# Mutations in a minibinder against a phage protein

The target was a phage protein.

Target sequence: MTLDQIIKWAINPALALLPPGMDTPAARVMLLSIGLQESRFEHRRQLVGRPPRPVGPAKSFWQGEEGGGMVRGVRLHAATRSLAAELYRARGVAPSDAAIWEAIEFDDVLAAGLARLLLWSDPQRLPAVGDEDGSWALYLRTWRPGAYTRGTPGERNALRAKWASNYGAAMREVIHAGTD

Starting binder sequence: MSEALRRMLASGMLRHQVMKQMRAVSPELYDRYAEAFRALSDPEELDELIGEVLERVARERGR

Predicted structure:
Amino acid sequence: MTLDQIIKWAINPALALLPPGMDTPAARVMLLSIGLQESRFEHRRQLVGRPPRPVGPAKSFWQGEEGGGMVRGVRLHAATRSLAAELYRARGVAPSDAAIWEAIEFDDVLAAGLARLLLWSDPQRLPAVGDEDGSWALYLRTWRPGAYTRGTPGERNALRAKWASNYGAAMREVIHAGTD
Amino acid sequence: MSEALRRMLASGMLRHQVMKQMRAVSPELYDRYAEAFRALSDPEELDELIGEVLERVARERGR
């Protein structure tokens, strides 16, 4: 999907279900950057093996795992659990890790909202738009991507370089949407 | 198709409910439709597929 489609069909409706203060340009840049990094908005199930097959434990464009931050994390975290419960109810999903994890493969709005709540669970303020390094650090703290944590120095550098490209694309999209 | 249904499909809410119904009726068919779903990214194509799943759920329940 294009970034414009992701904004229209997932991010706008997800942020409309959350407190208005959670809808900021900085939050939108983070959601687009992470989705580009995790899936390029091309698949909703983790690709595993060679040839790659969509059978891995991560689901949605933001690649949430059943025991990960988007599912179990925001369900139990003191800062997000009440808002997450309201979101599950609005999306018609039972408040269990299994039900939430199943639903995010098919419901992009729920997935985007949980991704936003995961960012909210971090105790630091969102990095300002343009703070690419601060945004990278937040991504690492909240998503804890296995490709980075278990990566060689070369693999880590490649992932950081991908972030620069993805962050730039996300910023351009959010700035463009803001001028309409 | 009604505007309300289009909004539900675009929101993805109907998608997971239809897939949940398919799983309850036939885990084997659920796996096949989930594989087909994973091969698509365009919301309109996904919503067409979900319409097909809903029709199949109705046929399976009528057996």

All structures were modelled, and every effect on binding was predicted from those models rather than measured.

## Step 1: R38->E

Judged against the starting design, which was the first reference, the R38->E variant's predicted hold on the target was looser. Binder R38, in helix 2, had formed a salt bridge with target E105 and rested against target R45 and P54, despite sharing the charge of R45. The variant could not be placed reliably. Reversing the charge probably turned attraction to target E105 into repulsion, and the mutation was dropped.

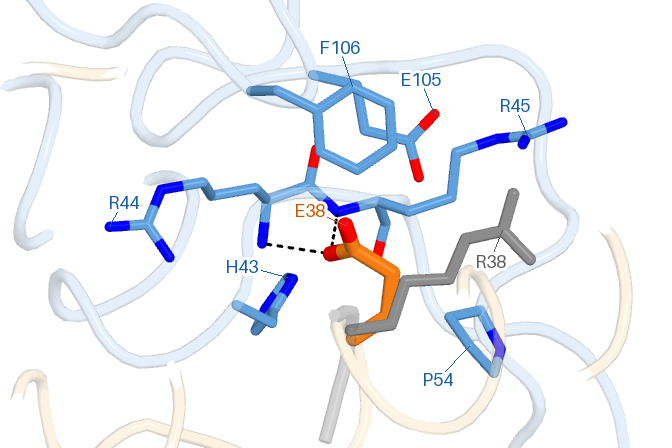
R38->E is shown with the old side chain in gray, the new one in orange, and target residues including R45, P54 and E105 in blue. Only one of the repeated predictions is pictured each time, with dashes for its possible hydrogen bonds; the description keeps to bonds found in a majority of the models.

## Step 2: P43->F

The binder was altered by P43->F, and its modelled grip was thereby loosened. Binder P43, in helix 3, had lain against target M1 and W9, whereas phenylalanine kept only W9. Elsewhere, binder A34 gained contact with target F106. The compact proline may have fitted this spot better or helped shape the start of the helix, and it was retained.

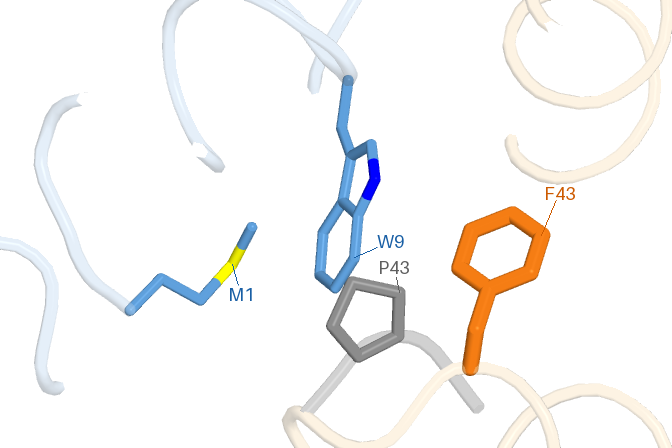
P43->F is shown beside target M1 and W9.

## Step 3: F37->I/L40->I/P43->I

Placed in the reference, F37->I/L40->I/P43->I appeared strongly unfavorable to predicted binding. Binder F37 in helix 2 had leaned on target F106, loop residue L40 had grazed target R44, and P43 had met target M1 and W9. No dependable arrangement emerged for the variant, which was discarded. Loss of the aromatic contact may have contributed, but the effects of the mutations could not be separated.

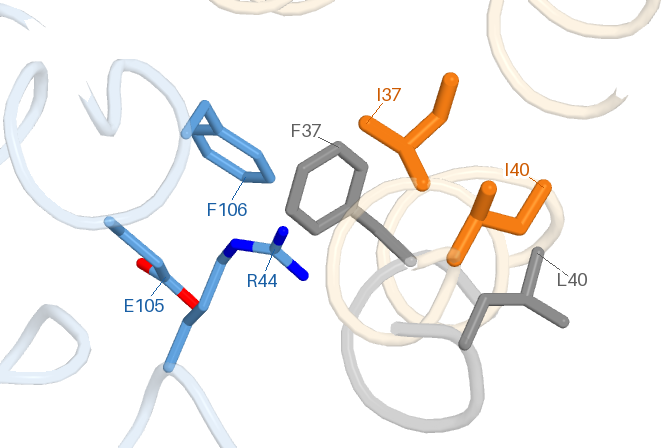
F37->I and L40->I are shown with target R44, E105 and F106.

## Step 4: R15->I/Y30->L/F37->T

Introduced into this binder, R15->I/Y30->L/F37->T was a large setback for computed binding. Binder R15 in helix 1 and Y30 and F37 in helix 2 had all contacted target F106, and R15 had also paired with target D108. The variant's position on the target was uncertain. Shrinking several side chains around the same ring plausibly left it poorly covered, and none of these mutations was kept.

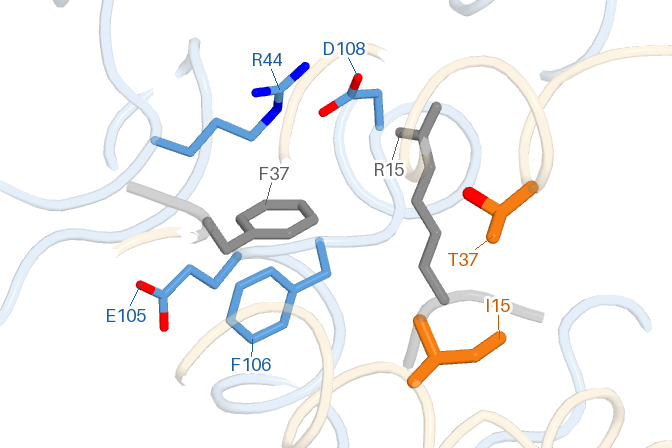
R15->I and F37->T are shown near target R44, F106 and D108.

## Step 5: Y30->D/F37->Y/L46->V

The Y30->D/F37->Y/L46->V variant was expected to bind much less tightly than the reference. Binder Y30 and F37 had flanked target F106, while L46 in helix 3 had only brushed target R44. A carboxylate and an added hydroxyl may have suited the nonpolar ring poorly, although without a reliable model of the complex no single cause could be assigned. The reference stood.

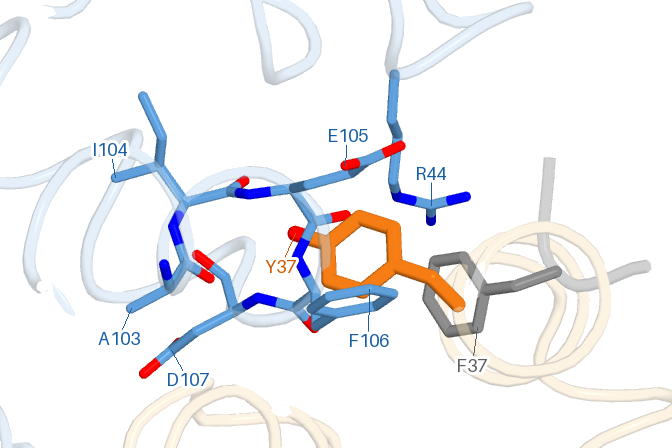
F37->Y is shown near target E105, F106 and D107, with the variant laid onto the earlier design's pose.

## Step 6: L46->I

What L46->I did to predicted binding was reduce it sharply. Binder L46 had made only marginal contact with target R44, and the variant had no well-defined placement, so the contacts did not explain the result. A beta-branched side chain might have disturbed helix 3 or the binder's own core. Leucine was retained.

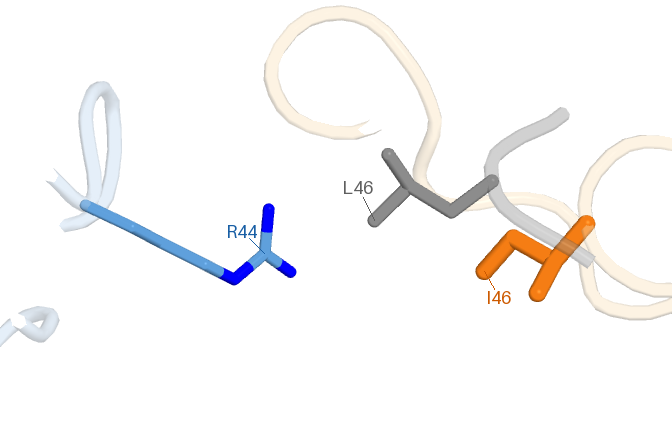
L46->I is shown with target R44.

## Step 7: Y30->R

Compared with the reference, the Y30->R variant's modelled hold was far looser. The ring of binder Y30 had rested on target F106, and with arginine the binder could not be positioned with confidence. Together with the leucine and aspartate variants, this single mutation suggested that an aromatic ring mattered here. It was not adopted.

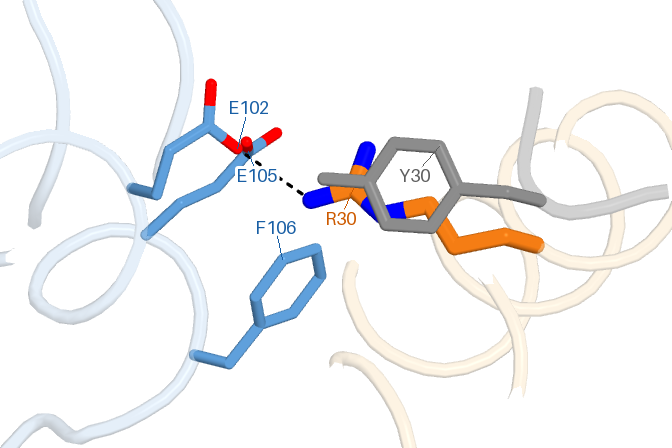
Y30->R is shown with target E102, E105 and F106.

## Step 8: R23->P/Y30->L/A34->G

The binder received R23->P/Y30->L/A34->G, which greatly loosened its predicted grip. Binder R23 in helix 1 had formed a salt bridge with target E102, while Y30 had contacted target F106 and A34 had just reached it. The resulting complex was too uncertain to interpret. Proline cannot supply that charge pair, and both proline and glycine tend to destabilize helices, so several causes were possible. The set was discarded.

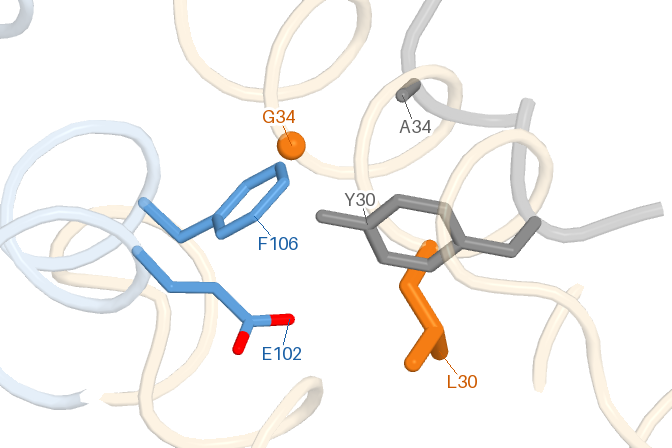
Y30->L and A34->G are shown with target E102 and F106, with the variant superposed on the earlier design's pose.

## Step 9: G12->E

In the reference, G12->E seemed highly unfavorable to computed binding. Binder G12, in helix 1, had skimmed target R91, F106 and D107, and the variant found no reliable seat. Glutamate may have lacked room where the helix passed close to the target, and target D107 may also have repelled it. Glycine stayed.

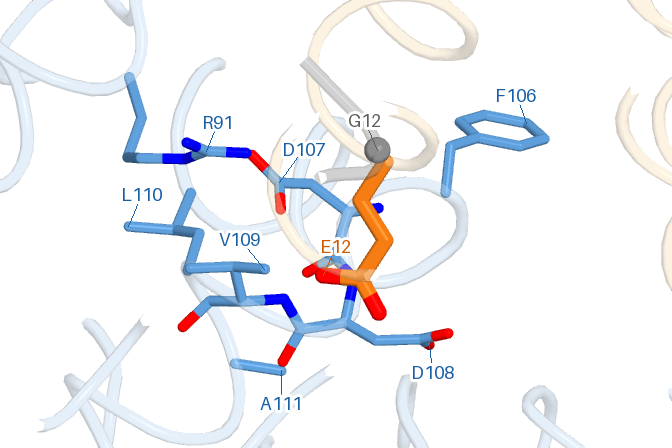
G12->E is shown near target R91, F106 and D107, with the variant laid onto the earlier design's pose.

## Step 10: G12->Y

Introduced at the same position, G12->Y was a major setback for predicted binding. The light contacts of glycine with target R91, F106 and D107 gave way to an uncertain placement. Because an uncharged side chain also fared badly, crowding was a likelier shared explanation than charge. The reference was unchanged.

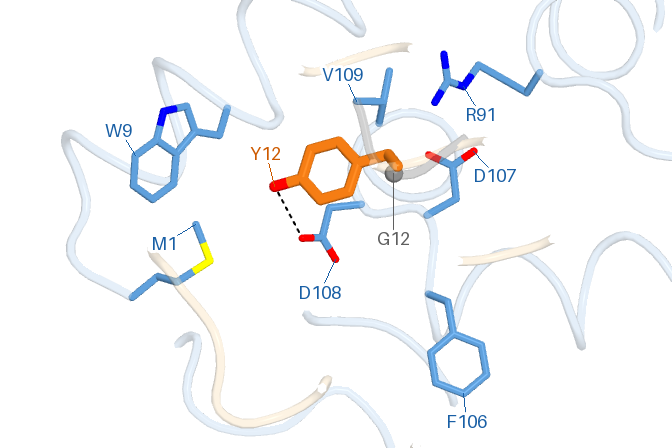
G12->Y is shown among target residues including W9, R91, F106 and D107.

## Step 11: H16->I

The H16->I variant was predicted to bind less tightly than the reference. Binder H16, in helix 1, had hydrogen-bonded to the backbone of target G92 and nestled against target V93, A103 and F106. The new contacts could not be established, but an isoleucine side chain cannot form that hydrogen bond, which may account for the loss. Histidine was kept.

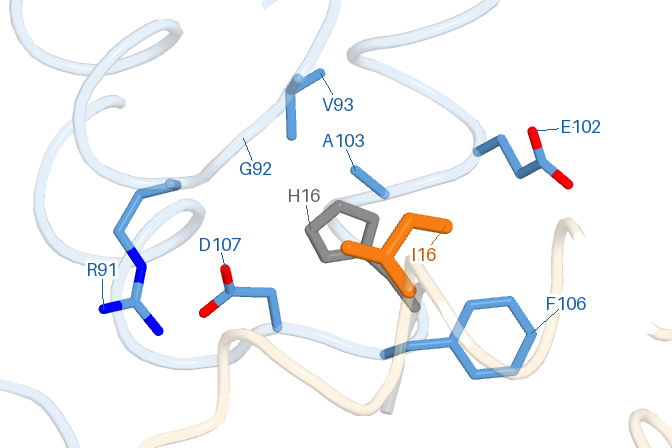
H16->I is shown near target G92, V93, A103 and F106.

## Step 12: S11->R

Relative to the reference, S11->R did essentially nothing to predicted binding. Binder S11, in helix 1, had only grazed target R91, and arginine made no lasting contact with the target. The position probably had room for a long side chain outside the interface. The starting design remained the reference.

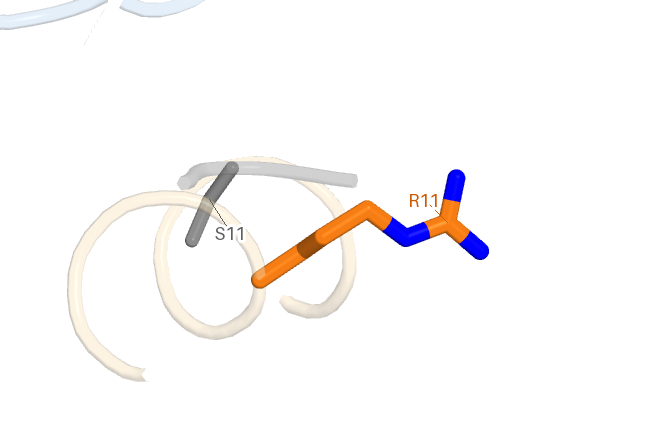
S11->R is shown with the old binder laid onto the new pose and no target residue close enough to draw.

## Step 13: M19->W

Judged against the reference, the M19->W variant's computed hold was much looser. Binder M19, in helix 1, had lain against target F106, and the tryptophan variant yielded no trustworthy complex. A flexible methionine may have fitted a space that a bulky, rigid ring could not. The mutation was dropped.

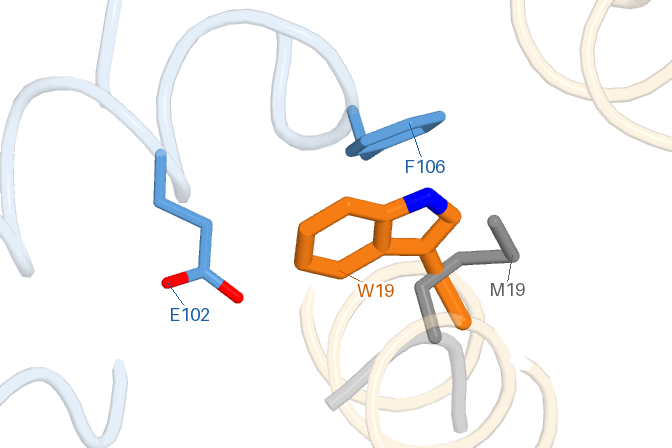
M19->W is shown with target E102 and F106.

## Step 14: A4->E

The binder was altered by A4->E, and its predicted grip was thereby tightened. Binder A4, early in helix 1, had made no persistent target contact, whereas glutamate hydrogen-bonded to target W9. Binder M8 also gained contact with target P13, and binder A34 with target F106, while binder P43 lost target M1. The longer polar side chain apparently reached a partner that alanine could not, perhaps anchoring this end of the helix. This variant became the reference.

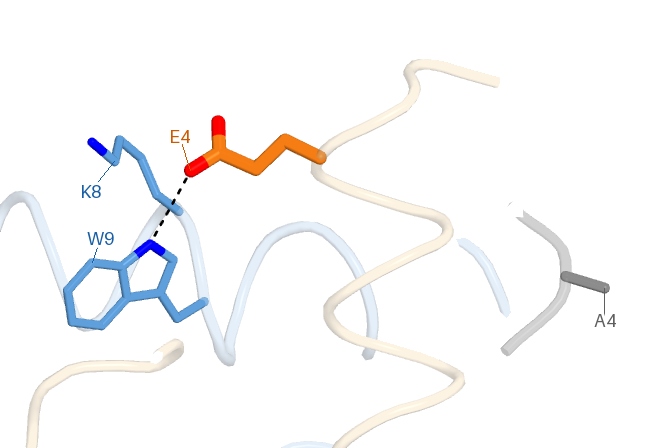
A4->E is shown with target K8 and W9, with the old binder laid onto the new pose.

## Step 15: L9->F/M19->F/R38->F

Placed in the new reference, L9->F/M19->F/R38->F appeared very unfavorable to modelled binding. Binder L9, in helix 1, had contacted target P13 and L17 and made a backbone hydrogen bond to target R91. Binder M19 had touched target F106, and binder R38 had met target P54 and paired with target E105. The variant could not be seated reliably. Crowding by the rings and loss of the salt bridge were both plausible causes, and the set was not carried forward.

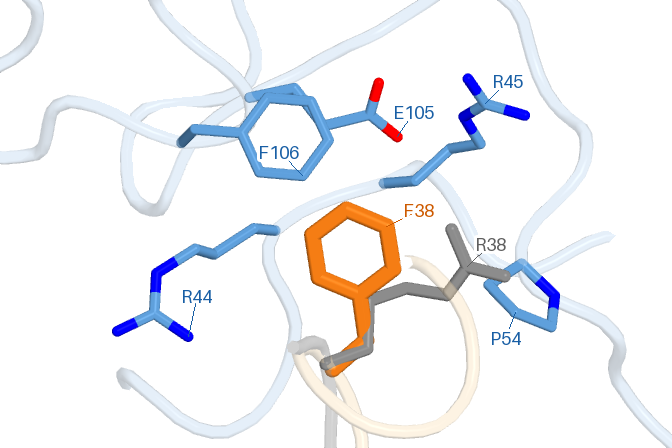
R38->F is shown near target R45, P54 and E105.

## Step 16: S11->R/R15->K/S41->D

Introduced together, S11->R/R15->K/S41->D brought a large improvement in predicted binding. Binder position 11 had no stable target contact before or after. Binder K15 stayed against target F106 and near the like charge of target R44, but lacked the salt bridge that arginine had made with target D108. In the binder's loop, D41 touched target M1 as serine had. Elsewhere, binder Q17 gained a hydrogen bond to the backbone of target G92, while binder H16 lost target V93 and binder F37 lost target F106.

These contacts did not readily explain so large a gain. S11->R had been neutral alone in the starting design, which hinted at the other mutations without isolating either. All three were carried into the new reference.

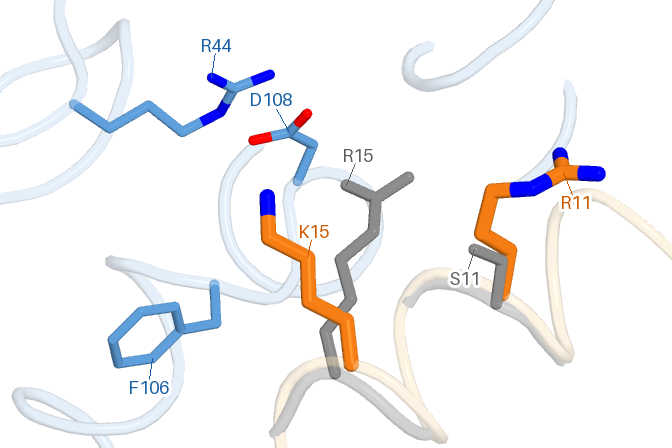
R15->K and S11->R are shown with target R44, F106 and D108.

## Step 17: M8->A

The M8->A variant was expected to bind more tightly than the reference. Alanine, in helix 1, kept the contacts that methionine had made with target W9 and P13. In addition, binder E4 came against target K8 and binder L5 against target N12. The smaller side chain may have let the helix settle closer to the target, and the mutation was kept.

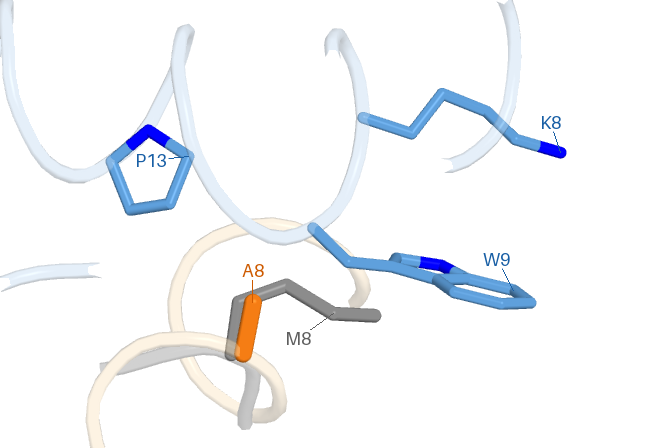
M8->A is shown with target K8, W9 and P13.

## Final design: A4->E/M8->A/S11->R/R15->K/S41->D

The variant from step 17 was the best overall. It was predicted to bind far better than the starting design, and its interface was modelled with confidence.

Final binder sequence: MSEELRRALARGMLKHQVMKQMRAVSPELYDRYAEAFRALDDPEELDELIGEVLERVARERGR

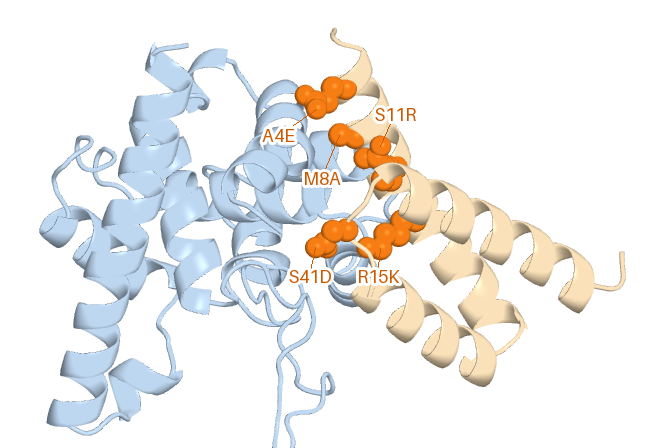
The whole final complex is shown with the target in pale blue, the binder in pale orange and the side chains that differ from the start as orange spheres.

## What the predictions favored

The predictions favored a binder that surrounded target F106, in the final design with K15, M19, Y30 and A34. Flexible methionine at binder position 19 and aromatic tyrosine at 30 outperformed the replacements tried. Beside this cluster, target E102 took a salt bridge from binder R23 and a hydrogen bond from binder Y30.

Early in helix 1, the favored pattern was glutamate at binder position 4, paired with target K8 and lying against target W9, and a small alanine at 8. Binder L5 and L9 supplied nonpolar contact around target P13. Further along, binder M13 met target R91, binder H16 met target A103, and binder Q17 bonded to the backbone of target G92. At the edge, arginine at binder position 38 and proline at 43 were preferred, ending against target P54 and W9 respectively. Binder K15 and D41 were supported only as a set with R11.

The predictions argued against large side chains in place of binder G12, bulky rings at 19, loss of the ring at 30, an acid at 38, phenylalanine at 43, and isoleucine at 16 or 46. Sparse contact did not make a position safe to mutate: binder S11 tolerated arginine, but G12 and L46 were best left as they were.